# Antibody Fv variants against a clostridial DNA-binding protein

Target, a DNA-binding protein from Clostridia (possibly a single domain; residues written without a prefix): MNYMKTGNTYILRIDRGEDIVKAVNDFCRLENITLGSLSGLGAVDSAKLGLYSIEKQEYIVNEFEGEYEITSLIGNITTKDSIPYIHMHMTISDITGAVMGGHLSEARVAVTCEIVIRTAEGTIEREPDPVIGINMMVFPESSL

Starting Fv (heavy chain H: and light chain L:, each numbered sequentially): VH: EVQLQQSGTVLARPGTSVKMSCKASGYLSPDDVIHWVKQRPGQGLEWIGSIRPGYRETNYKQKFKGKAKLTAVTSASTAYMEVNSLTNEDSAVYYCTRGGIYGPPEYWGQGTLVTVSA VL: DIQMTQTTSSLSASLGDRVTIGCRASQDIGNDLNWYQQKPDGAVRLLIYYANNLASGVPSRFSGSGSGTHFSLTISNLEQEDIGTYFCHQYYGSPRTFGSGTKLEIK

Predicted starting complex, target first:
């Protein structure tokens, strides 16, 4: 992986054979990124994309092997227990142009993955929600 | 803030099994990873394995495959470890600890003492 | 398996001292290294993650440094509550592995 920083923006290139989720998590810890957004595109040869089931309190995961374009990669960066927490969704397309997507848990770069991270000052912590069962953003009390 | 409460001390006979529990005071989210760590008396820490309840995934150190079984009940915020075919070498304190998928094991339970004697 | 070596098994120091505990990995692990403190009663606490990030609620007299294969934990201005055993821990690869520990005692 290679990167540059300009202002509040990081430009990343994740290389063939690397995992996108691991690379972004490692990068946010390296640079101590605690609040921001990300977007990206590229190609993968392996992906695990999920749908969260509230009833089961688990992800129903679809596994993809083969050549796919990353047509969108979006996410945000917050904290959980004061450690960077990265939440990402991805869509991929196959050779026919059919599009699949979901919550990103794992993906291996096939060619390149190019990501822009935009940082902001401050922090937003996450806590597990007792009803839904996922880590939800918690906001300080604020005026409307 | 988050606490992990482990089940109590076990005195067991060789050849039997023990199942111990690790309950989070908050909720276990699908993104949580529960690790289990062994410490024999006067010795260091040894990683046994981990479970990702929200993805139904387990990982074990090779020497513990078939020896330890990790399970979880997400709705009860509880992880379990079963250790089978107990021998004296299984006498140890067993810790559970919680972290994120690529985060450090951050919160540790108090440990469960298992003593195996004839 | 990735071996984590802490050559100093025990260390004796005085209150107010600056102590440094070393850890070596058998291969390059980048920054995928944590430091844990185990108190005499058995309680375990995360001190440092990703080689040099201070965990929440940990006093700033603790610091971590290093990358690749050489890492250190430094305690400046040693206090009585710092008695315990210190473990490095790698999470670069499977299985996760700990160093053998360095026991810290107050003279």
């Amino acid at each position: 992986m290679n990167y540059m920083k300009t202002g509040n923006t990081y430009i990343l290139r994740i290389d063939r054979g690397e995992d996108i989720v691991k690379a972004v998590n490692d990068f946010c810890r390296l640079e101590n990124i605690t609040l921001g957004s990300l977007s990206g595109l590229g190609a993968v040869d392996s992906a695990k994309l999920g749908l969260y089931s509230i009833e089961k309190q688990e992800y129903i995961v679809n596994e993809f092997e083969g050549e796919y374009e990353i047509t969108s990669l979006i996410g945000n960066i917050t904290t959980k227990d004061s450690i960077p927490y990265i939440h990402m969704h991805m869509t991929i397309s196959d050779i026919t142009g059919a599009v699949m997507g979901g919550h990103l848990s794992e993906a291996r770069v096939a060619v390149t993955c190019e990501i822009v991270i935009r940082t902001a000052e401050g922090t937003i912590e996450r806590e597990p929600d007792p009803v839904i069962g996922i880590n939800m953003m918690v906001f300080p009390e604020s005026s409307l | 803030e988050v606490q992990l409460q482990q089940s109590g001390t076990v005195l067991a006979r060789p050849g039997t099994s023990v199942k111990m529990s690790c309950k989070a005071s908050g909720y276990l989210s699908p993104d949580d990873v529960i690790h289990w760590v062994k410490q024999r008396p006067g010795q260091g820490l040894e990683w046994i394995g981990s479970i990702r309840p929200g993805y139904r995934e387990t990982n074990y150190k090779q020497k513990f495959k078939g020896k330890a079984k990790l399970t979880a009940v997400t709705s009860a915020s509880t992880a379990y470890m079963e250790v089978n075919s107990l021998t004296n070498e299984d006498s140890a304190v067993y810790y559970c600890t919680r972290g994120g998928i690529y985060g450090p094991p951050e919160y540790w339970g108090q440990g469960t003492l298992v003593t195996v004697s004839a | 398996d990735i071996q984590m070596t802490q050559t100093t098994s025990s260390l004796s120091a005085s209150l107010g001292d600056r102590v440094t505990i070393g850890c070596r990995a058998s291969q390059d692990i980048g920054n995928d290294l944590n430091w844990y403190q185990q108190k005499p009663d058995g309680a375990v606490r995360l001190l440092i993650y990703y080689a040099n990030n201070l965990a929440s609620g940990v006093p700033s007299r603790f610091s971590g440094s290093g990358s690749g294969t050489h890492f250190s934990l430094t305690i400046s201005n040693l206090e009585q509550e710092d008695i315990g055993t210190y473990f490095c821990h790698q999470y670069y690869g499977s299985p996760r592995t700990f160093g053998s520990g360095t026991k810290l005692e107050i003279k």

All structures and binding effects described here were predicted by computation, not measured.

## 1. CDR-H2 and CDR-L1

The first variant was H:Gly54→Ile / L:Asp32→Tyr. The glycine had made a backbone-to-backbone hydrogen bond with Tyr59, and the aspartate a salt bridge with Lys22, close to the like-charged Asp26. Predicted binding was sharply reduced, and the starting design remained the reference. The complex could not be modelled reliably. A branched side chain may have obstructed the close backbone approach, although losing the salt bridge could also have mattered.

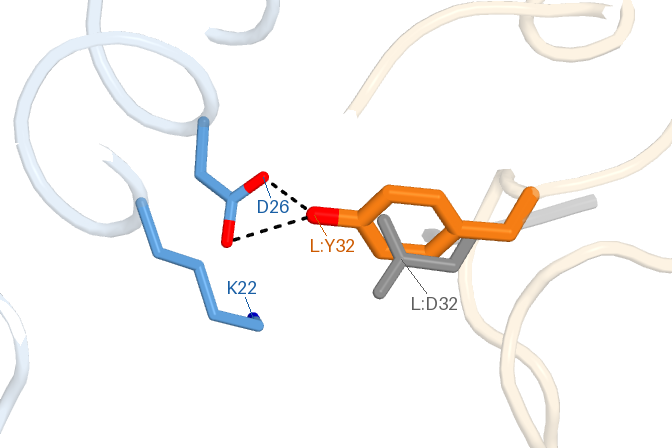
L:Asp32→Tyr beside Lys22 and Asp26, with the old side chain gray, the new one orange and target residues blue. These views use one predicted model apiece and draw its polar contacts as dashes; the text follows the consensus of the predictions, so the two can differ.

## 2. CDR-H3 and CDR-L2

In H:Gly100→Gln / L:Asn53→Lys, the glycine had lacked a stable contact, while the asparagine had hydrogen-bonded to the Arg29 backbone. Predicted binding was improved, and this variant became the reference. H:Gln100 bonded to the backbones of Lys80 and Ile83 and rested against Tyr85, while L:Lys53 preserved the Arg29 bond. The long amide side chain probably reached polar groups that had gone unused, though neither swap was tested alone.

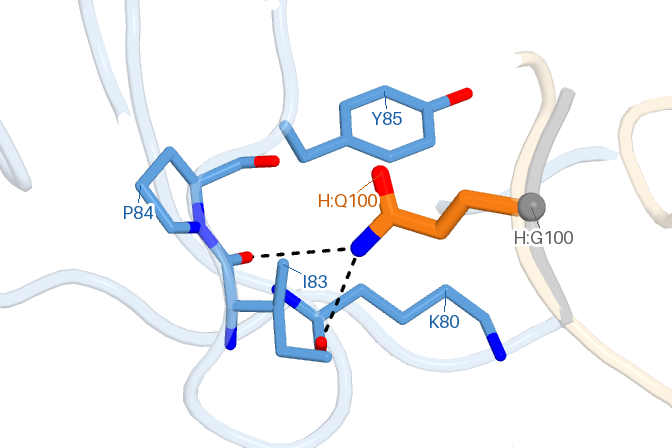
H:Gly100→Gln with Lys80, Ile83, Pro84 and Tyr85.

## 3. CDR-H1

H:Ser29→Asp / H:Pro30→Ala / H:Asp32→Arg replaced a hydrogen bond donor or acceptor for Asn135, a ring lying against Tyr52, Gly133 and Ile134, and a salt-bridge partner of Lys80, respectively. The combination was predicted to impair binding and was dropped. H:Asp29 still bonded to Asn135, but H:Ala30 reached only Tyr52. H:Arg32 paired with Asp81 while placing positive charge beside Lys80, a plausible source of the penalty.

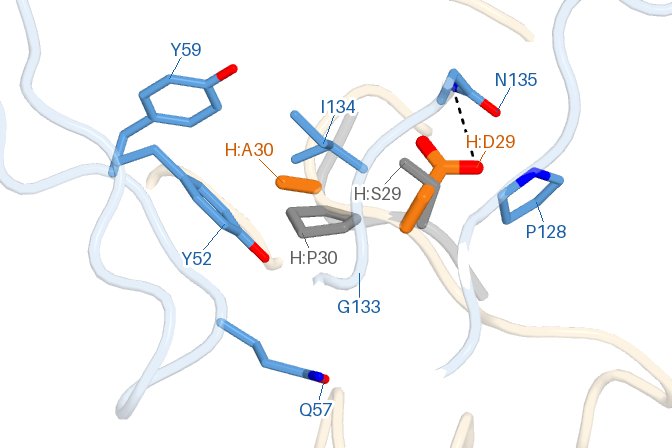
H:Pro30→Ala and H:Ser29→Asp near Tyr52, Gly133, Ile134 and Asn135.

## 4. CDR-H2 and CDR-H3

Before H:Tyr55→Phe / H:Gly103→Pro, the tyrosine had contacted Tyr59, Val61 and Ser105 and hydrogen-bonded to His103, while the glycine had only grazed Arg29. Predicted binding was reduced, so the reference stood. H:Phe55 kept the packing without the hydrogen bond, and H:Pro103 added no contact. The H:Asp32–Lys80 salt bridge and the bond from H:Gln100 to Ile83 also disappeared, perhaps because proline constrained CDR-H3.

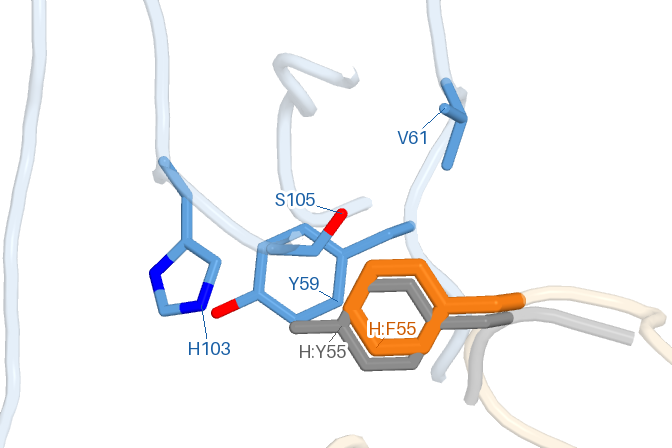
H:Tyr55→Phe with Tyr59, Val61, His103 and Ser105.

## 5. CDR-H1 and CDR-H3

H:Asp31→Glu / H:Glu106→Gln altered two acidic residues. The first had hydrogen-bonded to Tyr85, and the second had lain against Ile83, near the negative Asp81. These swaps were predicted to boost binding and were carried forward. The longer H:Glu31 reached Tyr59, making both a hydrogen bond and a packing contact. H:Gln106 stayed against Ile83 and bonded to the Asp81 backbone. Better reach and relief of charge repulsion may both have contributed.

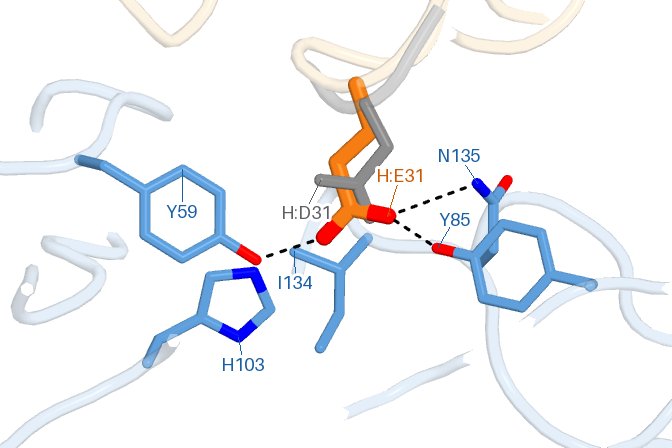
H:Asp31→Glu among Tyr59, Tyr85, Ile134 and Asn135.

## 6. CDR-H3 and CDR-L2

The next variant was H:Gln100→Thr / L:Lys53→Asn. The glutamine had bonded to the Lys80 and Ile83 backbones and touched Tyr85; the lysine had bonded to Asn32 and the Arg29 backbone. Predicted binding was reduced, and neither swap was kept. H:Thr100 contacted Lys80 and Tyr85 without hydrogen bonding, and L:Asn53 retained only the Arg29 bond. Both replacements appeared too short to reach all the former partners.

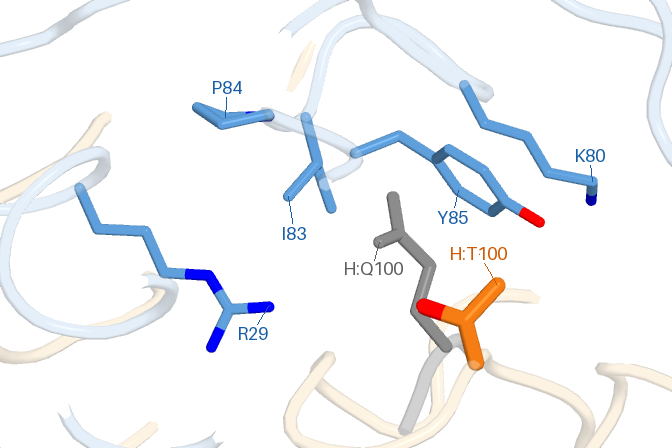
H:Gln100→Thr near Lys80, Ile83 and Tyr85.

## 7. CDR-H2, CDR-H3 and light framework

This variant combined H:Pro53→Leu / H:Glu57→Ser / H:Tyr102→Asn / L:Tyr49→Ser. The proline had brushed Glu58, and the glutamate had paired with Lys48. H:Tyr102 had covered Val21, Lys22 and Asn25, with a backbone bond to Arg29, and L:Tyr49 had rested on Ile83. The set was predicted to diminish binding greatly and was discarded. No dependable binding geometry emerged. Removing aromatic surface along with a salt bridge was a likely cause, but individual effects could not be separated.

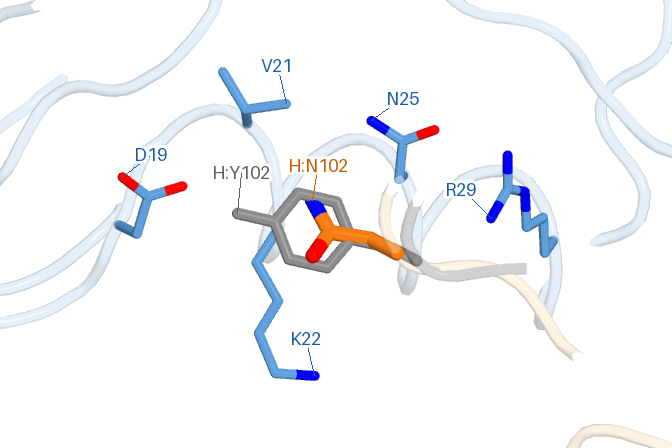
H:Tyr102→Asn beside Val21, Lys22, Asn25 and Arg29.

## 8. CDR-H3 and light framework

H:Gln106→Asp / L:Tyr49→Phe changed two residues that had touched Ile83, the glutamine also bonding to the Asp81 backbone. With these swaps predicted binding was reduced, leaving the reference in place. L:Phe49 maintained its contact. H:Asp106 lost both interactions and returned negative charge to the vicinity of Asp81, and H:Gln100 disengaged from Ile83 and Tyr85. The acid was therefore the likelier liability.

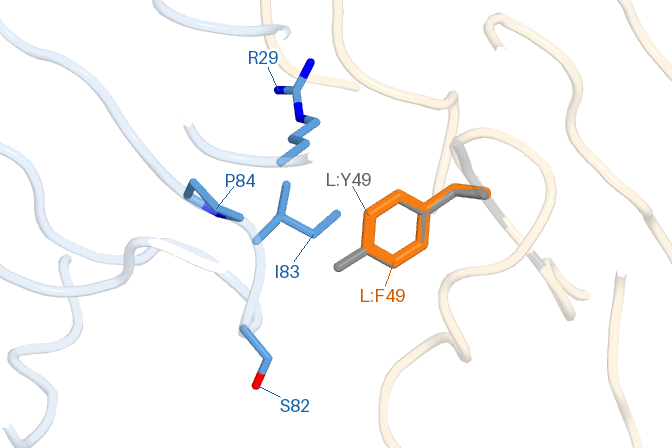
L:Tyr49→Phe with Arg29, Ser82, Ile83 and Pro84.

## 9. CDR-H2 and CDR-H3

In H:Tyr55→Phe / H:Ile101→Arg, the tyrosine had again contacted Tyr59, Val61, Ser105 and His103, whereas the isoleucine had only skimmed Asn25 and Arg29. The pair was predicted to improve binding and became the reference. H:Arg101 formed a salt bridge with Glu106 and hydrogen bonds with Ser105, which H:Arg52 also engaged. H:Phe55 remained against Tyr59 and Val61. Since phenylalanine had also appeared in the less favorable variant 4, the arginine probably supplied the gain.

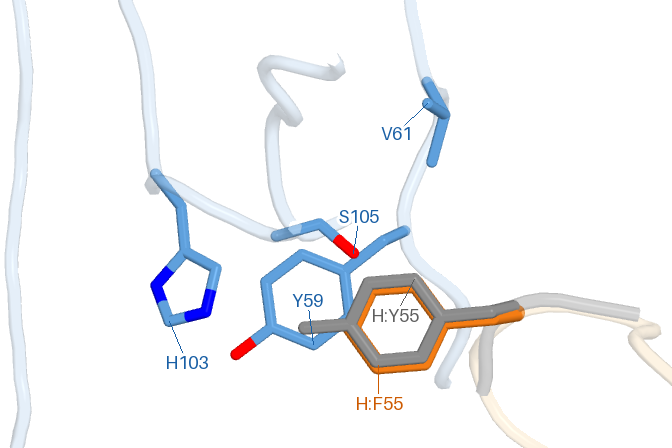
H:Tyr55→Phe beside Tyr59, Val61, His103 and Ser105.

## 10. CDR-H1 and CDR-H2

H:Ser29→Asn / H:Arg52→Leu / H:Phe55→Ile affected, in order, a hydrogen bond to Asn135, another to Ser105, and packing against Tyr59 and Val61. Predicted binding was reduced, and the variant was set aside. H:Asn29 and H:Ile55 kept their predecessors' partners, but H:Leu52 found none. The missing Ser105 bond, or the smaller surface of isoleucine, may have outweighed new contacts made by H:Tyr27 and H:Thr74.

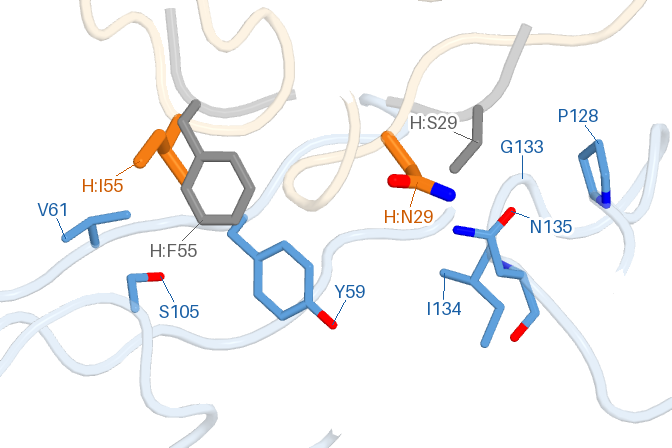
H:Phe55→Ile and H:Ser29→Asn with Tyr59, Val61 and Asn135.

## 11. CDR-H1

Next came H:Tyr27→Asp / H:Asp32→Arg. The tyrosine had lain across Pro128, Pro130 and Gly133 and bonded to Gln57, and the aspartate had paired with Lys80. A large reduction in binding was predicted, so the reference was retained. The antibody's placement was too uncertain to assign contacts. Aspartate would be a poor match for the proline-rich surface, and arginine, as in variant 3, would reverse the charge facing Lys80.

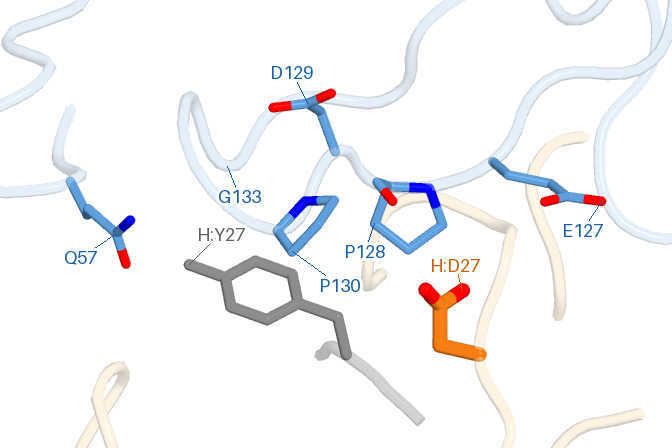
H:Tyr27→Asp, overlaid on the earlier design's pose, near Gln57, Pro128, Pro130 and Gly133.

## 12. CDR-H2

H:Gly54→Ser / H:Phe55→Ser replaced the glycine bonded to the Tyr59 backbone and the ring contacting Tyr59 and Val61. The swaps were predicted to impair binding severely and were not adopted. H:Ser54 made only marginal contact with Glu58 and Tyr59, and H:Ser55 made no lasting contact. The loop thus lost both its backbone bond and its hydrophobic packing. Together with variant 1, this suggested little room for a side chain at H:54.

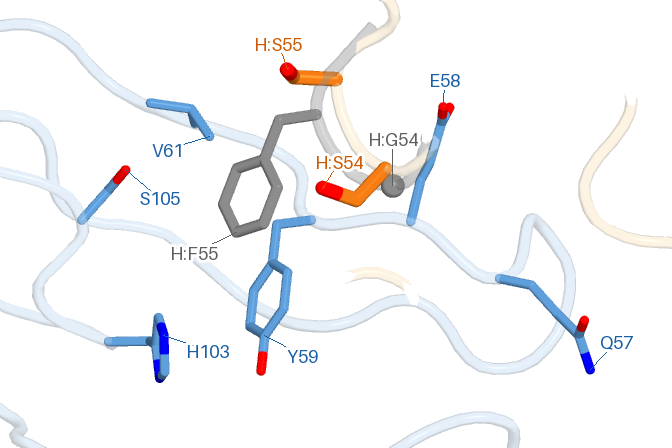
H:Gly54→Ser and H:Phe55→Ser near Glu58, Tyr59 and Val61.

## 13. CDR-H3 and CDR-L3

In H:Arg98→Tyr / H:Tyr107→Val / L:Pro95→Val, the arginine had sat near the like-charged Lys80, the tyrosine had touched and hydrogen-bonded to Asp81, and the proline had no regular target partner. Predicted binding was improved, and all three swaps entered the reference. H:Tyr98 lightly touched Lys80, and neither valine engaged the target. H:Asp32 gained a bond to Asn135, and L:Lys53 one to the Leu30 backbone. Removing repulsion at Lys80 may have more than offset the lost Asp81 contact.

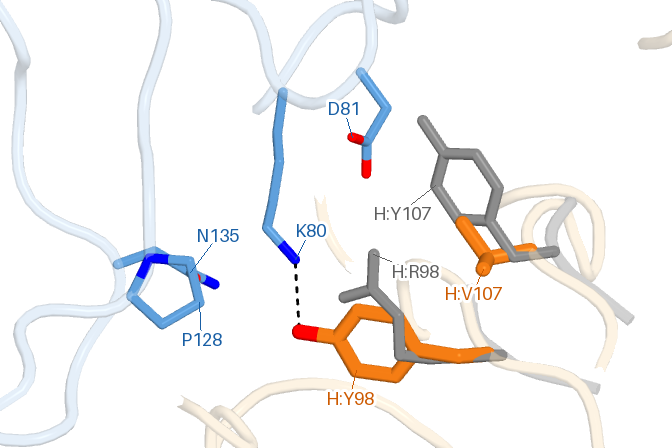
H:Arg98→Tyr and H:Tyr107→Val with Lys80 and Asp81.

## 14. CDR-H3, light framework and CDR-L2

Before H:Gln100→Asn / L:Tyr49→Thr / L:Tyr50→Asp, the glutamine had bonded to the Ile83 and Pro84 backbones and touched Tyr85. L:Tyr49 had contacted Ile83, and L:Tyr50 had covered Asp26, Arg29 and Leu30, bonding to the Asp26 backbone. Predicted binding was strongly reduced, and the reference stood. H:Asn100 merely grazed Lys80. L:Thr49 hydrogen-bonded to Arg29 and L:Asp50 formed a salt bridge with it, but these polar contacts apparently could not replace the aromatic packing and the glutamine's reach.

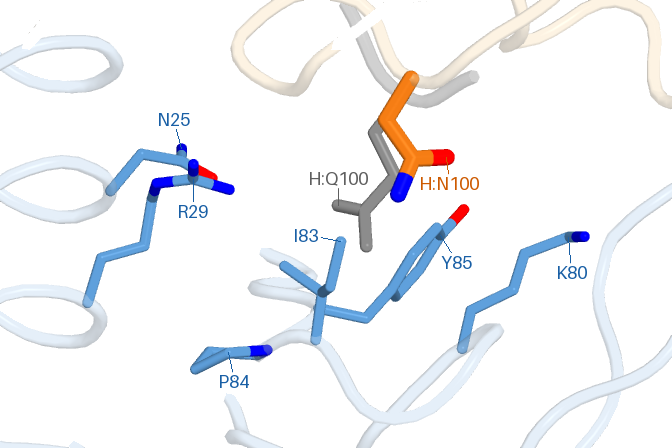
H:Gln100→Asn near Lys80, Ile83, Pro84 and Tyr85.

## 15. CDR-H1, CDR-H3 and CDR-L3

This variant carried H:Pro30→Ala / H:Pro105→Met / H:Val107→Tyr / L:Arg96→Gln. Of the old residues, only H:Pro30 had consistently touched the target, at Tyr52, Gln57 and Gly133. The combination was predicted to boost binding and became the reference. H:Ala30 made a backbone hydrogen bond with Gly133, plausibly through the amide hydrogen that proline lacks, and H:Ser29 bonded to the Asn135 backbone. H:Tyr107 recovered Asp81, while H:Met105 and L:Gln96 stayed out of contact. Alanine had not made the Gly133 bond in variant 3, so any benefit probably depended on its neighbors.

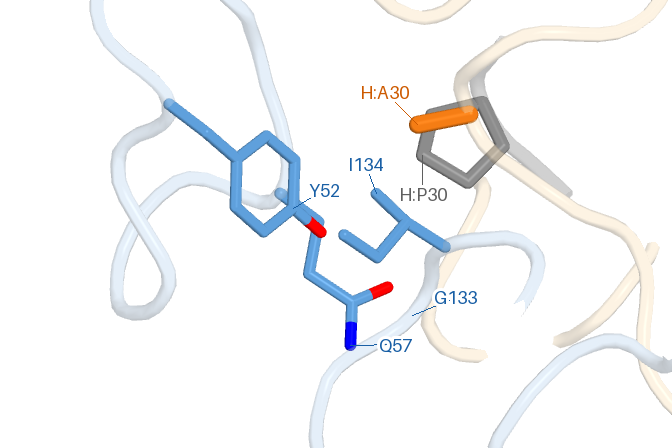
H:Pro30→Ala with Tyr52, Gln57, Gly133 and Ile134.

## 16. CDR-H1 and CDR-H2

H:Ser29→Ala / H:Phe55→Pro replaced a serine that had bonded to Asn135 and touched Pro128 and Ile134, and the ring against Tyr59 and Val61. Predicted binding was reduced, and both swaps were dropped. H:Ala29 kept the packing but lost the hydrogen bonds. H:Pro55 scarcely reached its partners, and H:Glu31 lost its bond to Tyr59. Both the missing hydroxyl and the diminished hydrophobic contact were plausible causes.

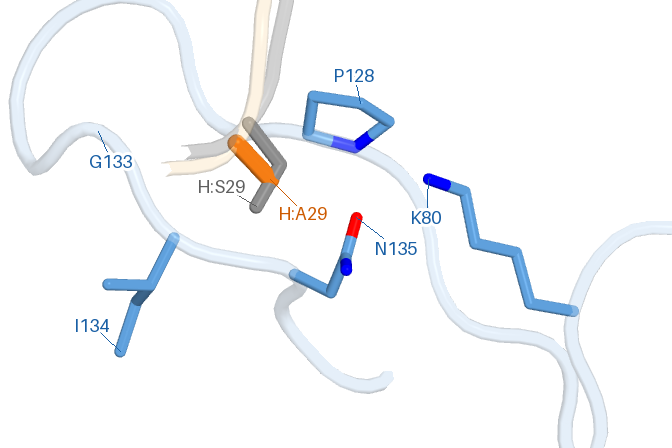
H:Ser29→Ala beside Pro128, Ile134 and Asn135.

## 17. CDR-H1 and CDR-H3

In H:Ser29→Tyr / H:Ala30→Pro / H:Tyr102→Asn / H:Gly103→Val, the serine had engaged Pro128, Ile134 and Asn135, and the alanine had bonded to Gly133. The tyrosine had covered Val21 and Lys22, and both it and the glycine had met Arg29. The variant was predicted to diminish binding markedly and was not kept. H:Tyr29 touched only Ile134, and H:Pro30 traded the Gly133 bond for contact with Tyr52 and Tyr59. H:Asn102 kept its backbone bond to Arg29 but shifted to Asn25, and H:Val103 touched Ile83. Disrupted CDR-H1 hydrogen bonding and lost aromatic cover probably outweighed these additions.

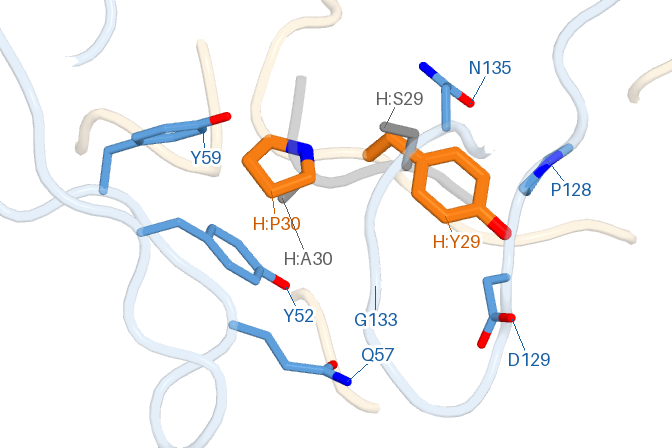
H:Ser29→Tyr and H:Ala30→Pro near Tyr52, Tyr59, Gly133 and Asn135.

## Final design

Variant 15 was the best overall, with a confidently modelled interface and predicted binding greatly improved over the start. It carried H:Pro30→Ala / H:Asp31→Glu / H:Tyr55→Phe / H:Arg98→Tyr / H:Gly100→Gln / H:Ile101→Arg / H:Pro105→Met / H:Glu106→Gln / L:Asn53→Lys / L:Pro95→Val / L:Arg96→Gln.

Its sequences were: VH: EVQLQQSGTVLARPGTSVKMSCKASGYLSAEDVIHWVKQRPGQGLEWIGSIRPGFRETNYKQKFKGKAKLTAVTSASTAYMEVNSLTNEDSAVYYCTYGQRYGPMQYWGQGTLVTVSA VL: DIQMTQTTSSLSASLGDRVTIGCRASQDIGNDLNWYQQKPDGAVRLLIYYANKLASGVPSRFSGSGSGTHFSLTISNLEQEDIGTYFCHQYYGSVQTFGSGTKLEIK

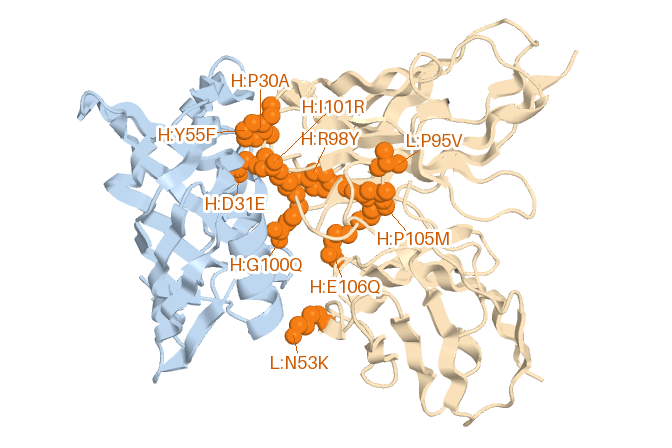
The final complex, with the target pale blue, the binder pale orange and side chains differing from the start as orange spheres.

## What the predictions favored

Although the swaps were always tested in combination, the predictions pointed to consistent preferences. Along Gly133–Asn135, they favored a small hydroxyl at H:29, an available backbone amide at H:30 and a long acid at H:31 that also reached Tyr59 and Tyr85. Around Lys80 and Asp81, they favored an acid at H:32, neutral residues at H:98 and H:106, and a glutamine at H:100 long enough to reach the target backbone. Arginine at H:101 suited Ser105 and Glu106, and lysine at L:53 suited Arg29's backbone and Asn32.

The best models kept glycine at H:54 against the Tyr59 backbone. They also kept aromatic rings at H:27 for Pro130, H:55 for Tyr59 and Val61, H:102 for Val21 and Lys22, L:49 for Ile83, and L:50 for Asp26, Arg29 and Leu30. The predictions disfavored variants that exchanged these rings for small polar residues, added a side chain at H:54, shortened H:100, or placed like charges beside Lys80 or Asp81.